Interviewer: The target is the Asp23/Gls24 family envelope stress response protein from an unclassified Veillonella.

Target sequence: MSDHLEIEITDAVILDVTARVLSSFDEIHSMSKRFFDGVVDGISQKLGQKSWPGMNVKHKRDTFGDAFIEINLYLRLYCGAHPLEVARQIQQQVRQDLRNMLDLYRVRVDVHIDGLERREPNHESS

Starting binder: NDPDVDQNNPYLNQIRFYGPYVDEDGEIRLRPVRVVFDLDEGLVYVYYYDYDTGKWYEDIYPEPQ

Modelled complex:
């Protein structure tokens, strides 16, 4: 008889792995504390004295009642990078790292790019 | 405001951003864009919002290999 020994994976561990992934992307200008034009509670998750700006984890169930993890990332990226390609790479790397390090397979990563920051030191030619 | 994307599906991965477009006056502006990767069907749904009509428009593509 096997005990039901599931390693409870806390939101803090999930967020720390995810933050480590984000630190490898130079295209990221900053984590956003806003949703569009306003500050919205719940965009940045807090656990005790620690916080993760622009990141949250939600525990959800699909239509069959099976649990999964939804990770929401709120980012501001530099213009010049292709935002769709960068966001897709973030999704893939986060999913891969959570699978490899935490044995989490049912993970959805939603990326919210709330702003694009120009890098050009010269005036705009628009 | 959002297009009708199933929030309870673990196989839909979304990207939301503001994408550039040229308005009727020829000025470059930003509009909401949502990209949904449907891992079950191998499809990419692209939604973009048009401020002039107040509507979301949908394009569907096969997922690149």
């Amino acid at each position: 008889m096997s005990d039901h020994l599931e390693i409870e994976i806390t939101d803090a561990v999930i967020l720390d792995v995810t933050a480590r992934v984000l630190s490898s992307f130079d295209e990221i200008h900053s984590m956003s504390k806003r949703f569009f034009d306003g500050v919205v509670d719940g965009i940045s998750q807090k656990l005790g004295q620690k916080s993760w700006p622009g990141m949250n984890v939600k525990h959800k169930r699909d239509t069959f009642g099976d649990a999964f993890i939804e990770i929401n990332l709120y980012l501001r990226l530099y213009c010049g990078a292709h935002p769709l390609e960068v966001a897709r790479q973030i999704q893939q790397q986060v999913r891969q790292d959570l699978r490899n390090m935490l044995d989490l397979y049912r993970v959805r990563v939603d990326v919210h790019i709330d702003g694009l920051e120009r890098r050009e030191p010269n005036h705009e030619s628009s | 405001n959002d297009p009708d994307v199933d929030q309870n599906n673990p196989y839909l991965n979304q990207i939301r951003f503001y994408g550039p477009y040229v308005d009727e006056d020829g000025e470059i502006r930003l509009r909401p864009v949502r990209v949904v990767f449907d891992l079950d069907e191998g499809l990419v749904y692209v939604y973009y919002y048009d401020y002039d009509t107040g509507k979301w428009y949908e394009d569907i593509y096969p997922e690149p290999q």

Designer: All the structures and binding effects we discuss are predicted by computation, and none is measured in a laboratory.

Interviewer: The first trial is F37Y. What happens?

Designer: It is predicted to improve binding, and it becomes the working design. Phe37, on the binder's second strand, lies against the target's helical Arg88. Tyrosine keeps that contact and also reaches the target's Leu84, while binder Leu39 picks up target Arg95. An aromatic ring with a polar tip plausibly suits this mix of hydrophobic and charged surface.

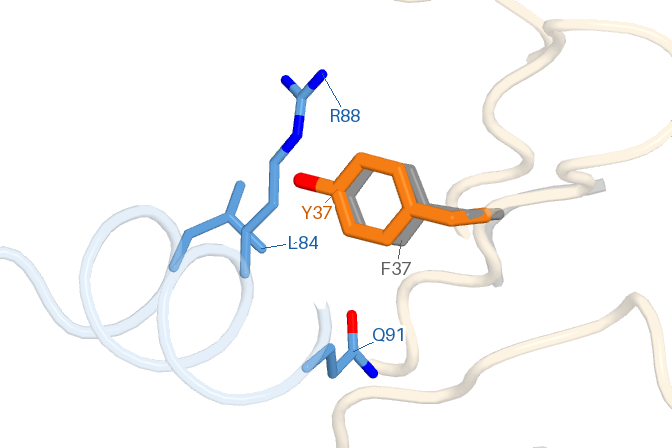
F37Y, with the old side chain in gray, the new one in orange, and target Leu84, Arg88 and Gln91 in blue. Dashes in these pictures mark polar contacts in a single prediction; only those that persist from model to model count as bonds in the text.

Interviewer: What about L12Y, on the binder's first strand?

Designer: That edit is predicted to impair binding, so leucine stays. Either residue makes a backbone hydrogen bond to target Arg108, so the larger ring adds no contact. Meanwhile, binder Tyr37 loses target Leu84, though that alone may not explain the result.

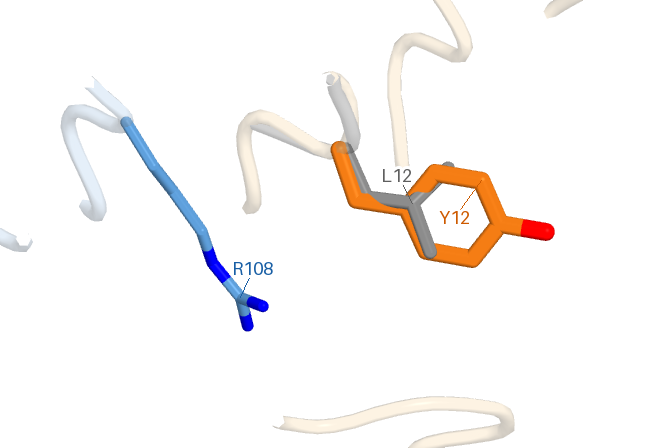
L12Y beside target Arg108.

Interviewer: How does P10D+N13H+Q14Y+L39W fare?

Designer: The combination is predicted to impair binding and is dropped. On the binder, Asp10 adds a salt bridge to target Arg106, His13 and Tyr14 both lean on target Arg108, and Trp39 trades target Arg95 for Arg88 and Gln92. However, binder Asp6 and Gln7 lose backbone hydrogen bonds to target Arg108 and Lys60, respectively. Those losses may outweigh the gains, but no single edit can be blamed.

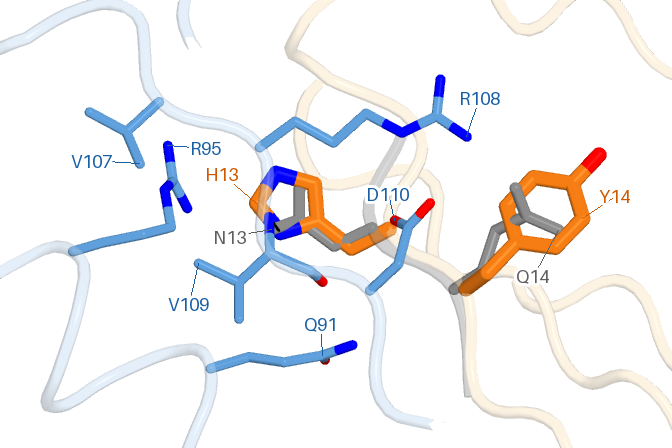
Q14Y and N13H among target Gln91, Arg95, Arg108, Val109 and Asp110.

Interviewer: And I15E+Y37H?

Designer: This pair is predicted to impair binding greatly, and the working design stands. Binder Ile15 had nestled against Ala87, Arg88 and Gln91 on the target's helix, with binder Tyr37 covering Leu84 and Arg88. The variant cannot be placed reliably, so its contacts are unknown. Putting a charge where a hydrophobic side chain was tucked in could be costly, although the smaller ring at 37 may contribute too.

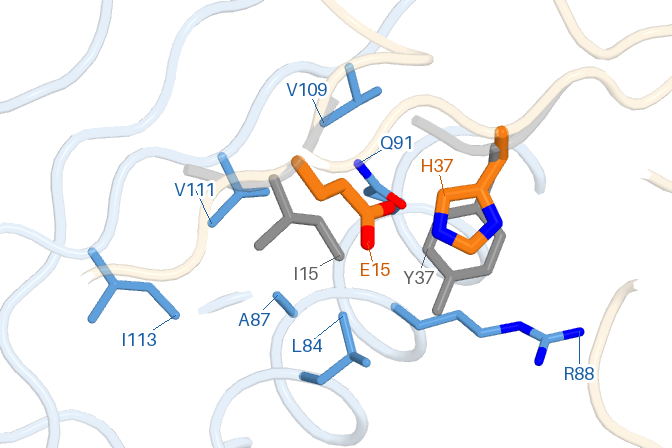
I15E+Y37H laid onto the earlier design's pose, near target Leu84, Ala87, Arg88 and Gln91.

Interviewer: What comes of N9E+Q14I?

Designer: Together they are predicted to improve binding, and both are carried forward. Binder loop position 9 keeps its backbone hydrogen bond to target Arg108. On the first strand, Ile14 gives up glutamine's side-chain hydrogen bond to target Asp110, but rests against Asp110 and Arg108 and preserves the backbone pairing with target Val111. Binder Arg16 gains a salt bridge to Asp110, while also nearing the like-charged Arg108. Isoleucine favors strand geometry and may steady the pairing, but this trial does not separate the two edits.

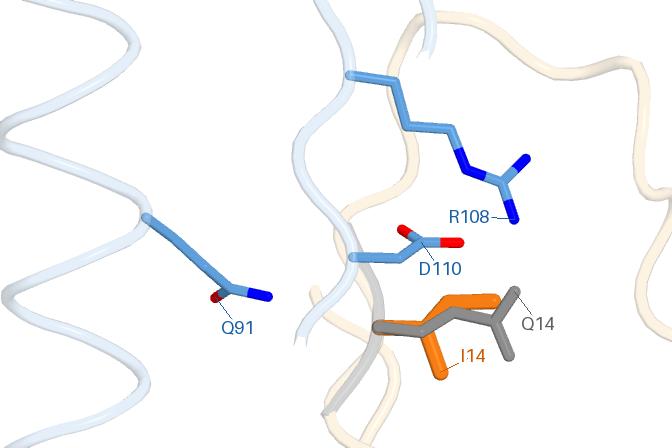
Q14I with target Gln91, Arg108 and Asp110.

Interviewer: What does P10F+R16W do?

Designer: It is predicted to leave binding about the same, so neither edit is kept. Binder Phe10 stays on target Phe68 and exchanges Asp62 for Arg106. Binder Trp16 retains the backbone bonds to target Val111 and Ile113 and the contact with His112. Removing arginine ends both its attraction to target Asp110 and its repulsion from Arg108, which may roughly cancel.

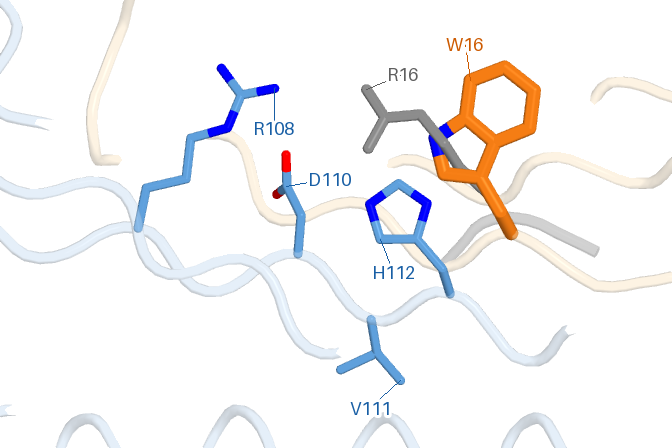
R16W near target Arg108, Asp110, Val111 and His112.

Interviewer: How about N8K, in the loop before the binder's first strand?

Designer: Lysine there is predicted to impair binding and is set aside. Asn8 only grazes the target, and Lys8 finds no lasting partner. Nearby, binder Gln7 loses its backbone hydrogen bond to target Lys60, and binder Glu9 and Leu12 lose theirs to Arg108. Added positive charge near those basic target residues may unsettle the loop.

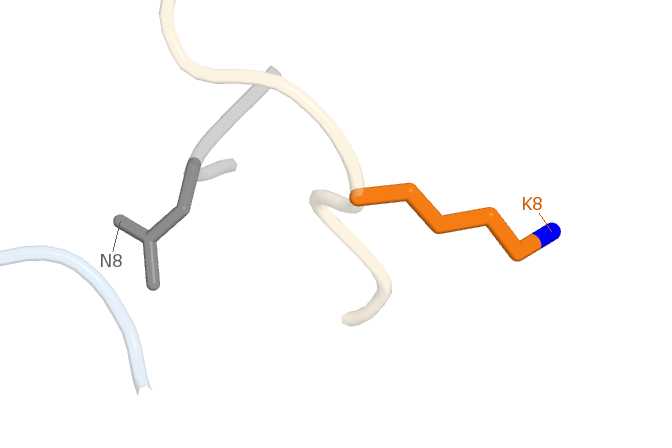
N8K, with the old binder laid onto the new pose and no target residue close enough to draw.

Interviewer: And F17M, on the first strand?

Designer: Predicted binding hardly changes, and Phe17 stays. The ring sits against target Leu84 and Ile113. Methionine touches both and adds Pro83, suggesting that this hydrophobic patch accepts a flexible nonpolar chain about as readily as a ring.

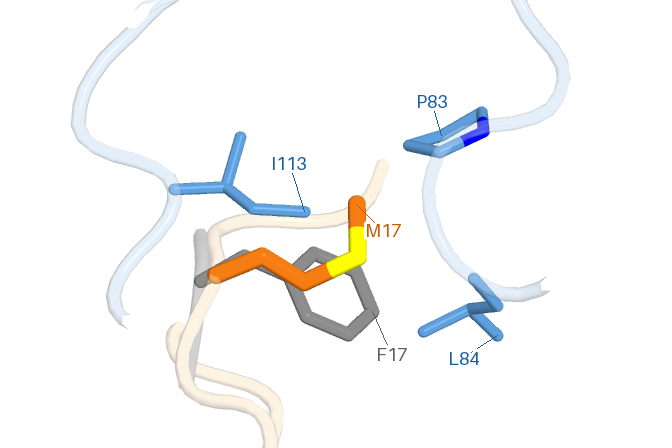
F17M with target Pro83, Leu84 and Ile113.

Interviewer: What is the outcome for I14S?

Designer: It is predicted to impair binding severely, so Ile14 remains. Isoleucine lay against target Arg108 and Asp110 while its backbone bonded to Gln91, Asp110 and Val111. With serine, no dependable bound arrangement emerges. Serine has the same backbone groups, so I infer that side-chain bulk or strand preference helps hold this segment in place.

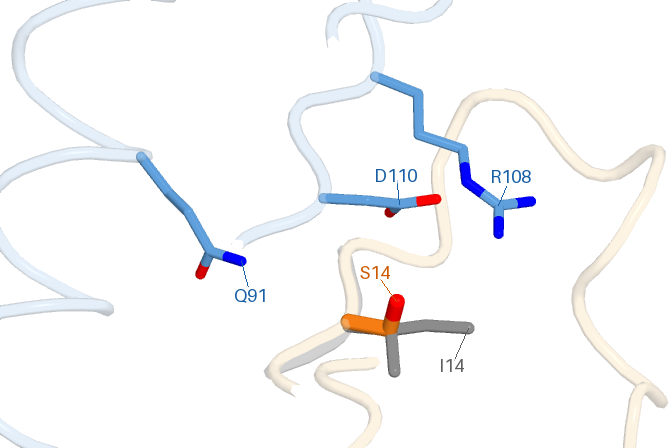
I14S beside target Gln91, Arg108 and Asp110.

Interviewer: What happens with L39E, in a binder loop?

Designer: This edit is predicted to improve binding and joins the working design. Leu39 simply rested on target Arg95. Glutamate keeps that contact and forms salt bridges with both Arg88 and Arg95. These arginines lie along one face of the target's helix, so a negative charge within reach of both is a likely reason for the gain.

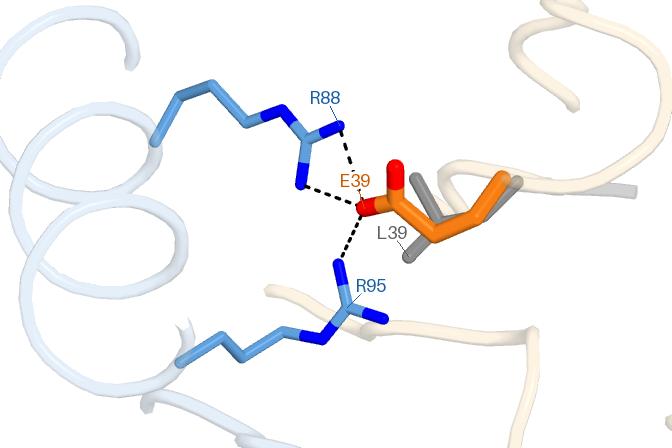
L39E with target Arg88 and Arg95.

Interviewer: How does Q7E turn out?

Designer: It is predicted to impair binding, and the working design is unchanged. In the binder's loop, Gln7 makes a backbone hydrogen bond to target Arg108, whereas Glu7 makes one to Lys60 instead. The new charge forms no salt bridge, and losing the link to Arg108 may be the cost.

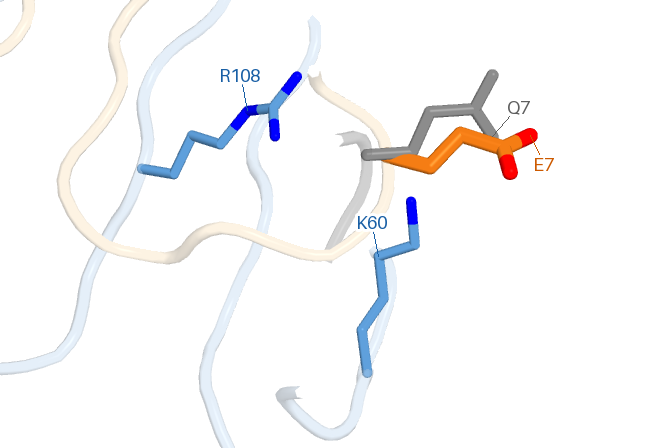
Q7E near target Lys60 and Arg108.

Interviewer: And its neighbor, with N8D?

Designer: Binding is predicted to stay about level, so Asn8 is retained. In the current working design, it lies against target Asp62 and Phe68. Aspartate replaces those contacts with a salt bridge to target Lys60, apparently an even trade. The position seems to tolerate negative charge better than positive.

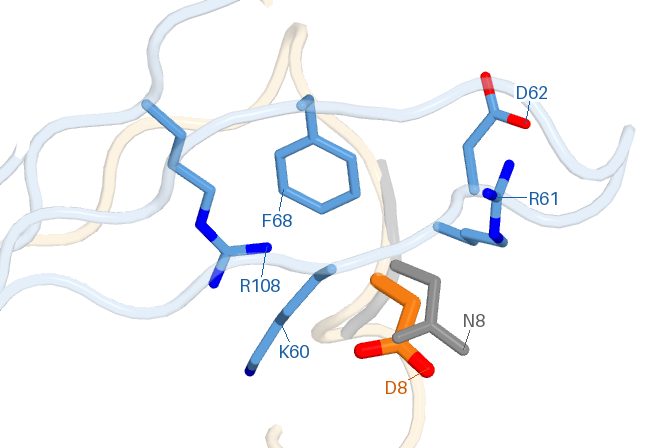
N8D among target Lys60, Arg61, Asp62, Phe68 and Arg108.

Interviewer: What about I14D?

Designer: That change is predicted to impair binding and is not adopted. Binder Asp14 keeps the backbone bonds and gains a salt bridge to target Arg108, but it also sits against the negatively charged target Asp110. Binder Arg16 loses its bridge to Asp110, and binder Ile15 loses target Ile113. With opposite charges side by side on the target, attracting one probably means being repelled by the other.

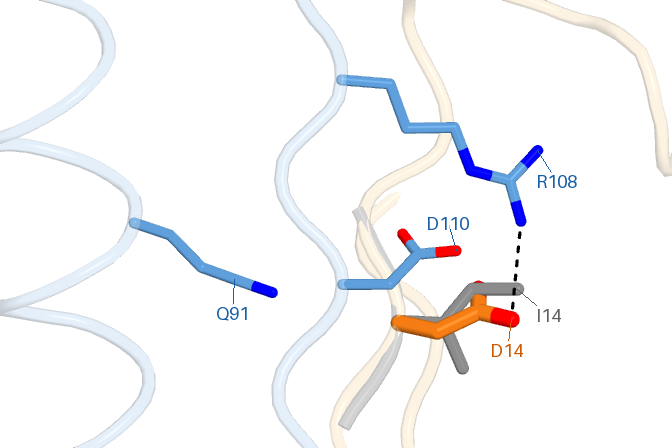
I14D with target Gln91, Arg108 and Asp110.

Interviewer: What comes of Q7E+E9N+R16Y+K55E?

Designer: The set is predicted to improve binding, and all four edits are carried forward. Binder Glu7 now makes backbone hydrogen bonds to both target Lys60 and Arg108, and the restored Asn9 keeps that position's bond to Arg108. Binder Tyr16 lies across target Asp110 and His112 with its backbone pairing intact, shedding arginine's salt bridge and its repulsion from Arg108. Position 55, on the binder's fourth strand, has no stable target contact before or after. No edit can take the credit alone, and since Q7E by itself was unfavorable, its effect may depend on the others or be outweighed by them.

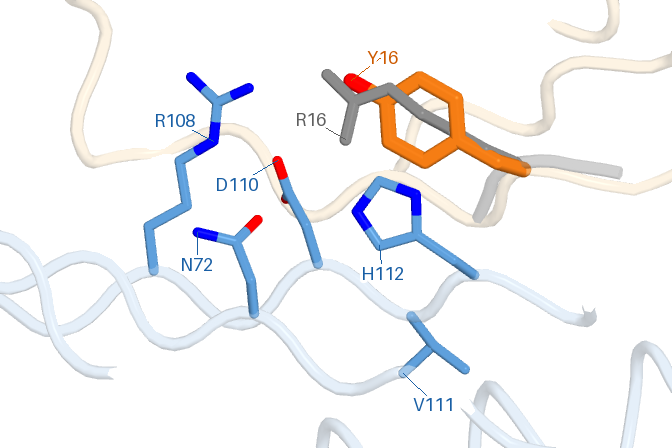
R16Y near target Arg108, Asp110, Val111 and His112.

Interviewer: How does D2E fare, near the binder's amino terminus?

Designer: It is predicted to improve binding and enters the working design. The side chain grows by one carbon and keeps its charge. Neither version holds a steady contact with the target, so the contacts do not explain this result.

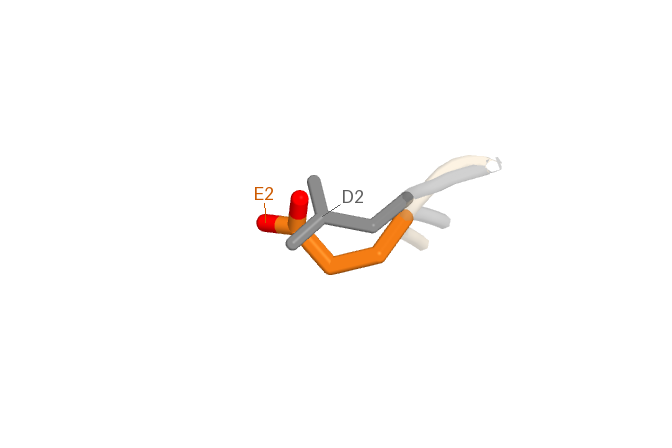
D2E, with no target residue close enough to draw.

Interviewer: And I14S+E63D?

Designer: These edits are predicted to impair binding sharply, and both are discarded. Binder loop residue 63 keeps its salt bridge to target Arg88. Ser14 keeps its backbone bonds and adds a hydrogen bond to target Arg108, but no longer rests against Asp110. The binder shifts, and its Asp6 and Glu7 lose their backbone bonds to Arg108 as the loop finds new contacts with target Asp62, Thr63 and Phe68. Serine is the likelier cause, given its earlier result alone, though E63D may contribute.

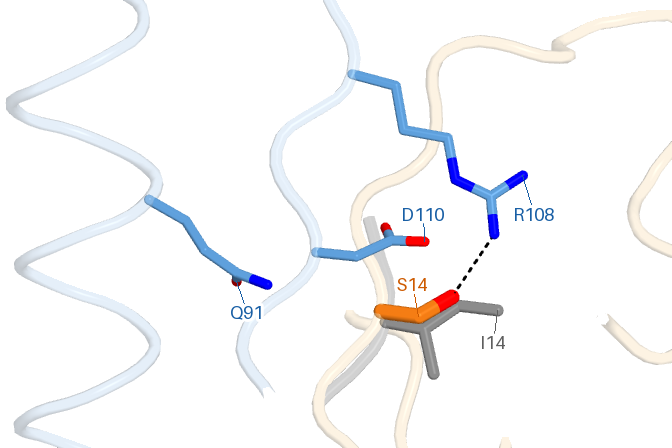
I14S near target Gln91, Arg108 and Asp110.

Interviewer: What does V35A do, on the binder's second strand?

Designer: It is predicted to make little difference to binding, so valine stays. Val35 touches target Leu84, which alanine scarcely reaches. Binder Ile15 gains Leu84 while losing target Ile113, perhaps compensating for the smaller side chain.

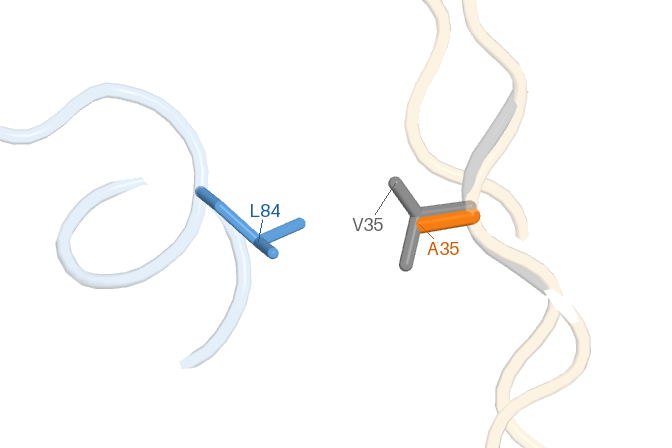
V35A beside target Leu84.

Interviewer: Which design comes out best overall?

Designer: The working design carrying D2E+Q7E+Q14I+R16Y+F37Y+L39E+K55E, with position 9 back at its original asparagine. Together these edits are predicted to improve binding greatly over the start, and the interface is modelled with confidence.

Final binder: NEPDVDENNPYLNIIYFYGPYVDEDGEIRLRPVRVVYDEDEGLVYVYYYDYDTGEWYEDIYPEPQ

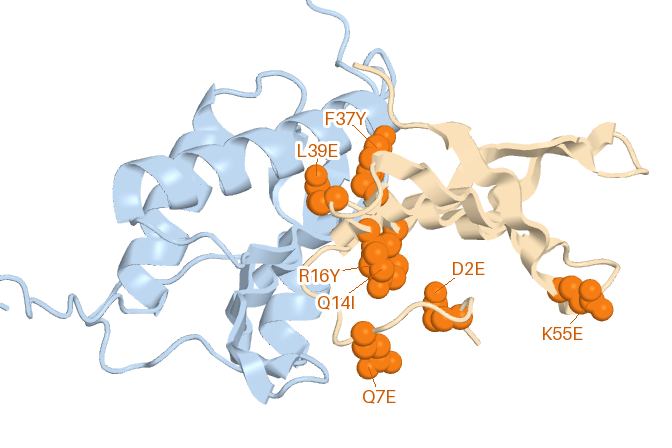
The whole final complex, with the target in pale blue, the binder in pale orange, and side chains that differ from the start as orange spheres.

Interviewer: So what does this target want from a binder?

Designer: The predictions favor a strand, binder positions 12 to 17, that runs along the target's Arg108 to Ile113 and pairs with it through backbone hydrogen bonds. At binder position 14 they favor isoleucine, uncharged and bulky enough to lie against target Asp110. Position 15 appears to need a hydrophobic side chain facing the target's helix. Tyrosine fits at 16, though its benefit is never isolated, and 17 accepts either phenylalanine or methionine.

Along the target's helix, the predictions favor binder tyrosine at 37 against Arg88 and glutamate at 39 bridging Arg88 and Arg95. Binder Glu63 also pairs with Arg88, while position 35 tolerates a smaller residue. The binder loop at 6 to 9 seems best when its backbone stays bonded to target Arg108.

They disfavor serine or aspartate at binder position 14, lysine at 8, tyrosine at 12, and glutamate at 15 combined with histidine at 37. Added charge looks most useful where the target offers opposite charges without a like charge beside them, and where the existing packing and backbone bonds survive.